Side-chain swaps in a nanobody against ribosomal protein eL33

The target is large ribosomal subunit protein eL33 from Vulcanisaeta: MSTQIRTIKARIYSIRRGSIGYSRDAIIIVPGIETAIDAAKFINAKVIWRSKTGAEIIGSVLKVWGKHGQLLVRFRRGLPGQALGDTVDLIL

The starting binder is a nanobody (VHH): QLQLVESGGGLVQAGGSMRLSCAASRNIDDYVMGWHRQAPGKQRELVAKIFDDSDYYADSVKGRFTISRDNTKNTVYLQMNSLKVEDTAVYYCAANDIDRDRTYWGQGTQVTVSS

Structure prediction before any mutation:
């Protein structure tokens, strides 16, 4: 298996808040991806956020968000607010 | 367990059209749905995928194939236009569980494009 672009760094741009508590959803940005068309290839990609203590929260890219190539990610557990602006791994 | 059943395959002339259906045994709102295909002697390849209003197509089918879904029927479709002999394959429906690392597959439906 080729290792080209297999792991891409992205950043958490915003964390969506649910009506009852912390949302599992976040918006991420991928450097160099500026259009919805270019972003669509990342649908279903795996996303990993890592805490400072090494814990991992895994999510999946659900869909393209907006027209500037942002991505909606749903994590298996809610992210802490401190995750805002953090780098995540995006795996194709 | 999520069960997927494809239908709509068959024999079609090159240049023709065909619509595949994939019926799911339960709600598909939380799944990334997709179509894959496998020609004899080749690896299974992604054709298209969809979640909500976002879709993606392999380069080989862009402009010719359209993926869609009807959540009230728990069904995903693949409309295939301008079919080529190279599109001959078994087509598989896939559902990827967004909460775990699991993909559910249908049994496949044969599409054969004759020249």
């Amino acid at each position: 298996m080729s290792t080209q672009i297999r792991t891409i760094k992205a950043r958490i741009y915003s964390i969506r808040r649910g009506s009852i508590g912390y949302s599992r959803d976040a918006i991420i940005i991928v450097p160099g991806i500026e259009t919805a068309i270019d972003a669509a290839k990342f649908i279903n990609a795996k996303v990993i956020w890592r805490s400072k203590t090494g814990a991992e929260i895994i999510g999946s890219v659900l869909k393209v968000w907006g027209k500037h190539g942002q991505l909606l990610v749903r994590f298996r557990r809610g992210l802490p607010g401190q995750a805002l602006g953090d780098t995540v791994d995006l795996i194709l | 367990q999520l069960q997927l059943v494809e239908s709509g395959g068959g024999l079609v002339q090159a240049g023709g059209s065909m619509r595949l259906s994939c019926a799911a045994s339960r709600n598909i709102d939380d799944y990334v749905m997709g179509w894959h295909r496998q020609a004899p002697g080749k690896q299974r390849e992604l054709v298209a995928k969809i979640f909500d209003d976002s879709d993606y197509y392999a380069d080989s089918v862009k402009g010719r194939f359209t993926i869609s879904r009807d959540n009230t029927k728990n069904t995903v479709y693949l409309q295939m236009n301008s079919l080529k002999v190279e599109d001959t394959a078994v087509y598989y429906c896939a559902a990827n569980d967004i909460d775990r690392d699991r993909t559910y597959w249908g049994q496949g439906t044969q599409v054969t494009v004759s020249s």

The target's site combines basic residues (Arg24, Lys41, Lys46, Lys63, Arg74, Arg76) with nonpolar Ala40, Ile43 and Leu62 and polar Asn44. The binder's CDR2 loop lies against target Ala40, Lys41, Ile43 and the strand from Leu62 to Val64, while CDR1 and CDR3 meet target Asn44 and reach the arginines. Numbering is sequential along each chain and follows no antibody scheme.

Every structure and every effect on binding here comes from computation rather than experiment. Each design makes swaps in the reference, the best binder so far, which at first is the starting sequence.

1. Q: How is the thermodynamic favourability of binding affected by Asp55→Phe + Asn96→Gln? A: It is predicted to fall sharply. In the reference, Asp55 only grazes target Ala40 and Ile43, while Asn96 rests against target Asn44 and hydrogen-bonds to it. The variant has no reliable bound structure. The longer amide may fit poorly, but neither swap can be blamed alone.

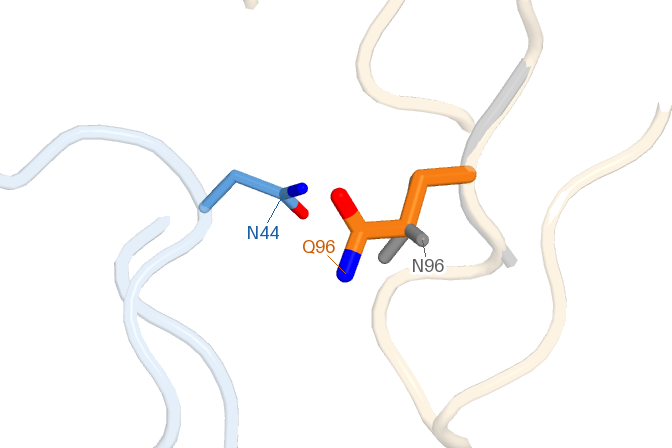
Asn96→Gln laid onto the reference pose beside target Asn44, with the old side chain gray, the new one orange and the target blue. Here and below, any dashes link polar atoms that lie close in one sampled model; the text goes by what most predictions agree on, which may be fewer bonds.

2. Q: Does Asp53→Tyr make the binder–target association less stable? A: Yes, the modelled association is far less stable. Asp53 forms a salt bridge with target Lys63, and with tyrosine the binder cannot be placed confidently. A bulky neutral ring is probably a poor substitute for that charge pairing.

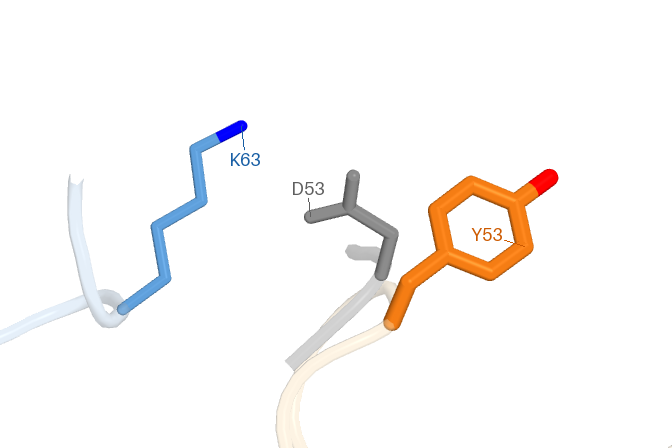
Asp53→Tyr beside target Lys63.

3. Q: Does binding survive Asn96→Lys intact? A: No, predicted binding weakens greatly. The pairing of Asn96 with target Asn44 gives way to an uncertain binding geometry. Lysine adds length and positive charge, both plausibly unwelcome on this basic surface.

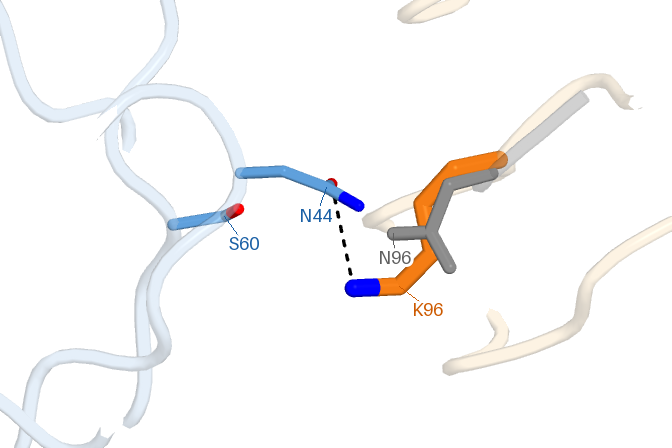
Asn96→Lys with target Asn44 and Ser60.

4. Q: What does Ser54→Gly do to the favourability of binding? A: Computed favourability drops steeply. Ser54 lies against target Lys63 and hydrogen-bonds to the backbone of target Val64, whereas the variant yields no trustworthy complex. Glycine removes the side chain and frees the backbone, which may unsettle CDR2.

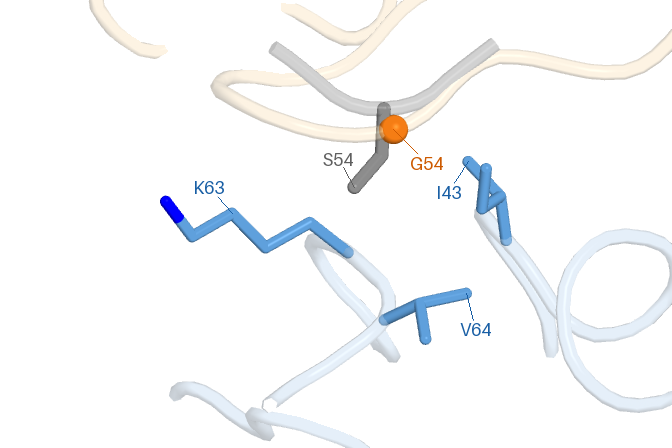
Ser54→Gly laid onto the reference pose, with target Ile43, Lys63 and Val64.

5. Q: Is the association less stable with Lys49→Leu + Ile98→Glu? A: Yes, it is expected to be much less stable. Lys49 hydrogen-bonds to the target backbone at Lys41 and Ile43, and Ile98 leans on target Leu62. The variant has no dependable placement. Leucine's side chain cannot donate hydrogen bonds, and glutamate brings charge to a nonpolar contact, so either could be responsible.

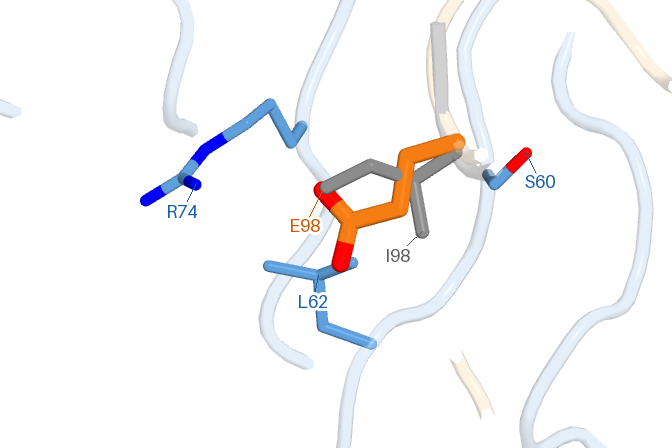
Ile98→Glu laid onto the reference pose, with target Ser60, Leu62 and Arg74.

6. Q: Does binding come through Val32→Ile intact? A: Yes, and it is predicted to improve greatly. In CDR1, valine contacts target Ile43 and Asn44, whereas isoleucine contacts Asn44 and Leu62. The extra carbon seems to fill space beside that leucine, and binder Asp101 also gains a salt bridge to target Arg76. This design becomes the reference.

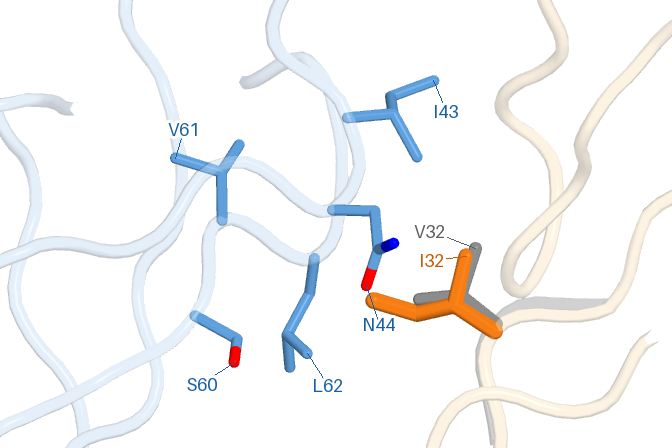
Val32→Ile among target Ile43, Asn44 and Leu62.

7. Q: With Ile32 in place, how does Asn96→Lys affect the favourability of binding? A: It again falls a long way in the prediction. Lysine keeps both the hydrogen bond and the packing with target Asn44, while binder Ile98 trades contact with target Arg74 for Ser60. These contacts hardly explain the loss, though repulsion from the basic target might.

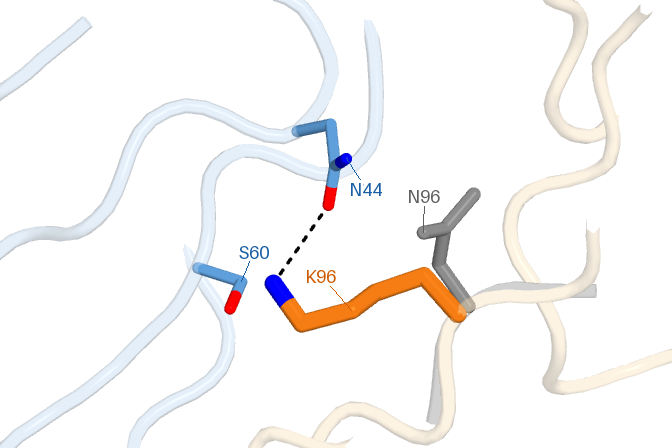
Asn96→Lys in the Ile32 binder, with target Asn44 and Ser60.

8. Q: Does Phe51→Tyr + Asp99→Tyr destabilise the association? A: Yes, computed stability is far lower. Phe51 sits against target Leu62 and Lys63, and Asp99 forms a salt bridge with target Arg24. No convincing complex emerges with the two tyrosines, and this design cannot separate their effects.

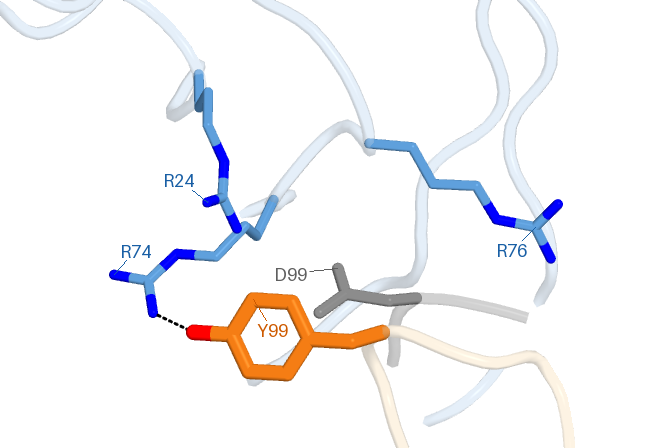
Asp99→Tyr with target Arg24, Arg74 and Arg76.

9. Q: Does binding survive Asp55→Tyr + Asp101→Thr intact? A: No, it is modelled as much weaker. Tyr55, like the aspartate, only brushes target Ala40 and Ile43. Thr101 gives up salt bridges to target Lys46 and Arg76, and binder Asp30 loses its bridge to target Arg74. The missing charge at 101 is the likelier cause, although it is not tested alone.

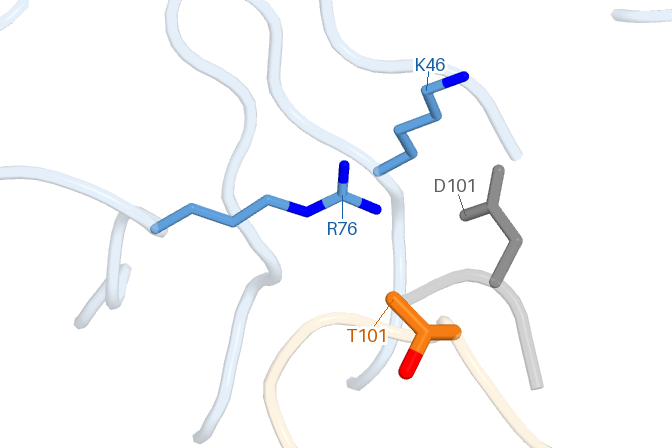
Asp101→Thr with target Lys46 and Arg76.

10. Q: How does the favourability of binding respond to Phe51→Val + Ser54→Met? A: It is expected to go down steeply. Both original residues lie along the target strand from Leu62 to Val64, and the variant's position is unresolved. Valine may leave a gap where the ring sits, or methionine may crowd the serine's hydrogen-bonding site.

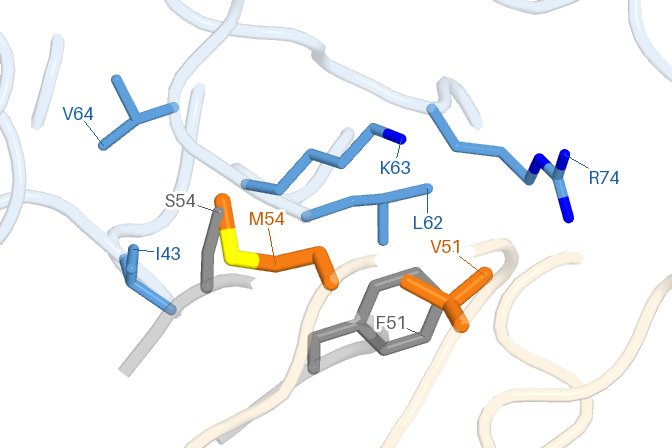
Phe51→Val + Ser54→Met with target Leu62, Lys63 and Val64.

11. Q: Does Asp99→Tyr alone make the association less stable? A: Yes, far less stable by prediction. The carboxylate that pairs with target Arg24 is gone, and no reliable complex is found. Tyrosine apparently offers too little in return. This swap would be enough to account for the result of design 8.

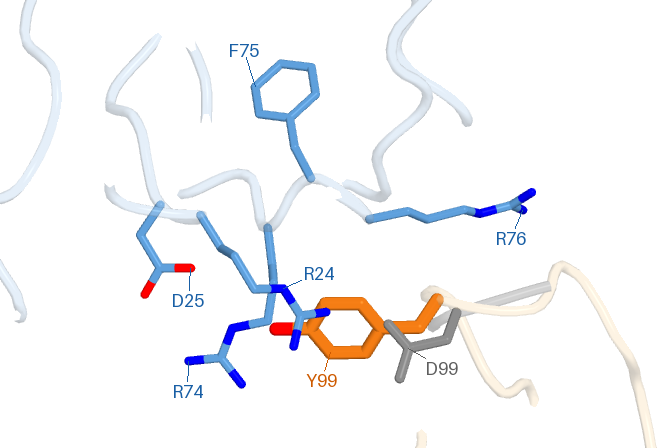
Asp99→Tyr laid onto the reference pose, with target Arg24, Arg74 and Arg76.

12. Q: Is binding left intact by Tyr56→Trp? A: No, predicted binding weakens. Either ring rests on Ala40 and Lys41 in the target's helix, so the contacts do not explain the difference. The larger indole may simply fit less neatly.

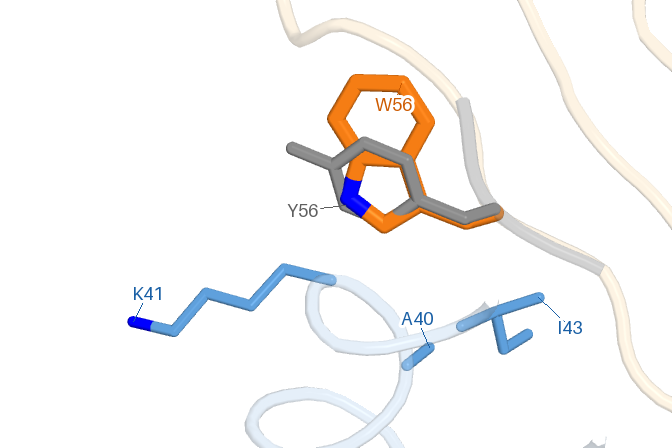
Tyr56→Trp with target Ala40, Lys41 and Ile43.

13. Q: How is the favourability of binding affected by Phe51→Tyr + Asp55→Ala? A: It is computed to go up. Tyr51 keeps the ring's contacts with target Leu62 and Lys63, Ala55 stays marginal beside target Ala40 and Ile43, and binder Asp30 loses its salt bridge to target Arg74. The contacts leave the gain unexplained; the added hydroxyl or the removal of charge near nonpolar residues could contribute. Both swaps enter the reference.

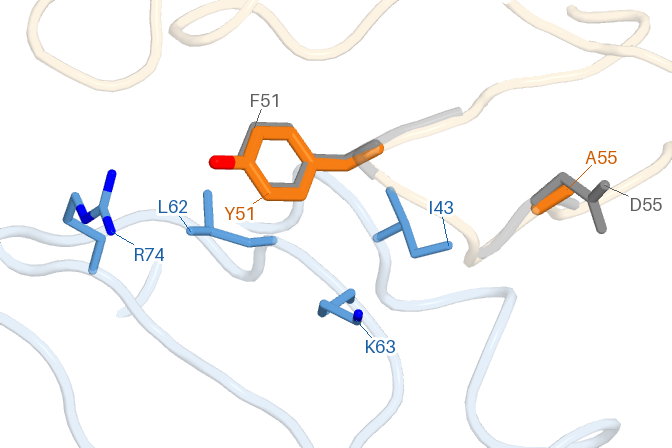
Phe51→Tyr + Asp55→Ala with target Ile43, Leu62, Lys63 and Arg74.

14. Q: Does Ser54→Thr + Asn96→Asp lower the stability of the association? A: Yes, modelled stability falls greatly. Ser54 holds its hydrogen bond to the backbone of target Val64, and Asn96 now simply packs against target Asn44. The variant cannot be positioned with confidence. An added methyl or a new charge may be too much for these spots, but which matters is unknown.

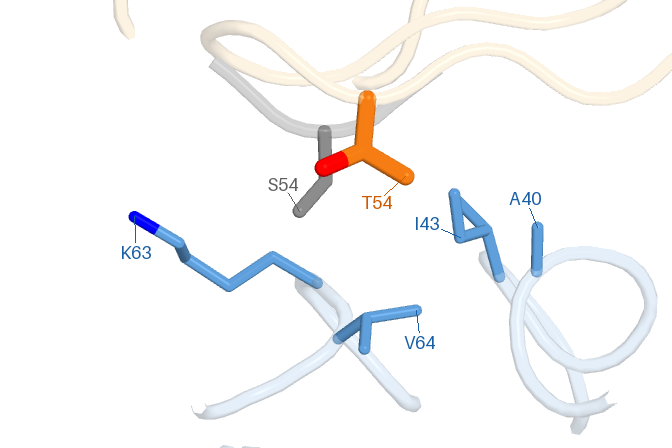
Ser54→Thr with target Ala40, Ile43, Lys63 and Val64.

15. Q: Does binding survive Arg100→Glu intact? A: Yes, predicted binding is about the same. Either side chain only skims target Arg76, so the charge reversal probably has little to act on. The reference keeps Arg100.

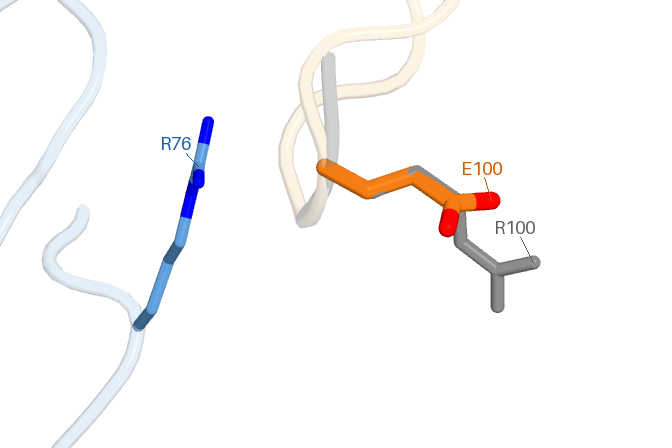
Arg100→Glu beside target Arg76.

16. Q: What happens to the favourability of binding with Tyr56→Glu? A: It drops heavily in the prediction. Tyrosine covers target Ala40 and Lys41, and the glutamate variant has no well-defined bound arrangement. Although an acid could in principle pair with that lysine, the ring's packing appears to matter more.

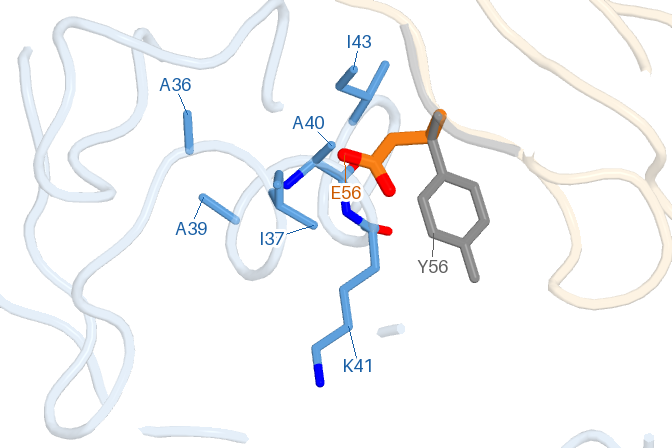
Tyr56→Glu laid onto the reference pose, with target Ala40, Lys41 and Ile43.

17. Q: Does Ala55→Phe + Asp99→Trp make the association less stable? A: No, it is predicted to become more stable. Phe55 still only grazes target Ala40 and Ile43. Trp99 gives up the salt bridge to target Arg24, keeps its backbone hydrogen bond to target Arg76, and lies against target Arg24, Arg74 and Arg76. A broad indole suits arginine stacking and may repay the lost charge where tyrosine does not, though the background differs and neither swap is isolated. Both enter the reference.

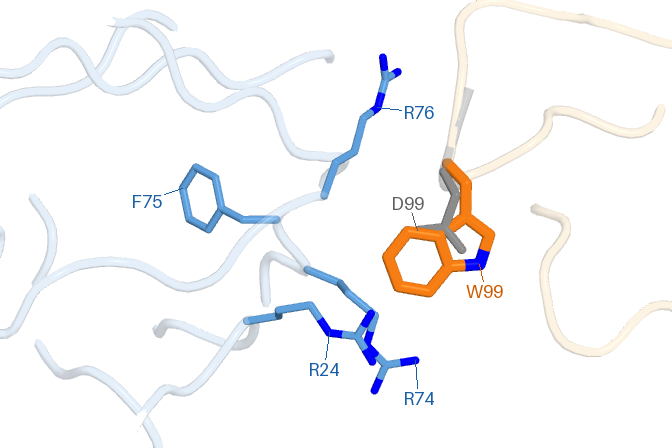
Asp99→Trp with target Arg24, Arg74 and Arg76.

The best binder overall is design 17, which carries Val32→Ile + Phe51→Tyr + Asp55→Phe + Asp99→Trp relative to the start. Its interface is modelled with confidence, and its predicted binding is far better than the starting binder's.

Its sequence is: QLQLVESGGGLVQAGGSMRLSCAASRNIDDYIMGWHRQAPGKQRELVAKIYDDSFYYADSVKGRFTISRDNTKNTVYLQMNSLKVEDTAVYYCAANDIWRDRTYWGQGTQVTVSS

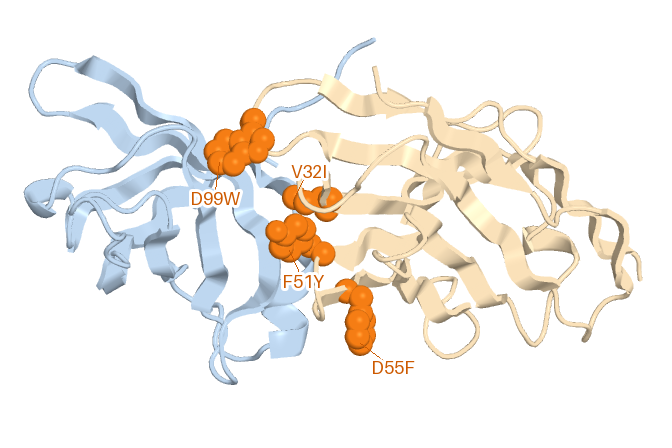
The whole final complex, with the target pale blue, the binder pale orange and the side chains that differ from the start as orange spheres.

So what does this target want from a binder? The predictions favour nonpolar packing around target Leu62, supplied by binder Ile32, Ile98 and an aromatic ring at 51. Of the retained swaps, only isoleucine at 32 shows its benefit alone. They also favour acids that make direct salt bridges: binder Asp52 and Asp53 with target Lys63, and binder Asp101 with target Lys46 and Arg76.

The preferred designs keep binder Lys49 and Ser54 for hydrogen bonds to the target backbone, Asn96 against target Asn44, and Tyr56 on the target helix. At binder position 99, the target's arginines accept aspartate or, in the company of Phe55, tryptophan. Binder positions 55 and 100 lie at the fringe and appear more permissive.

The predictions argue against putting tyrosine at 53 or 99, glycine at 54, lysine at 96, or glutamate or tryptophan at 56. Even on so basic a surface, adding an acid brings no automatic gain: negative charge seems to pay where it meets a partner directly and displaces no useful packing.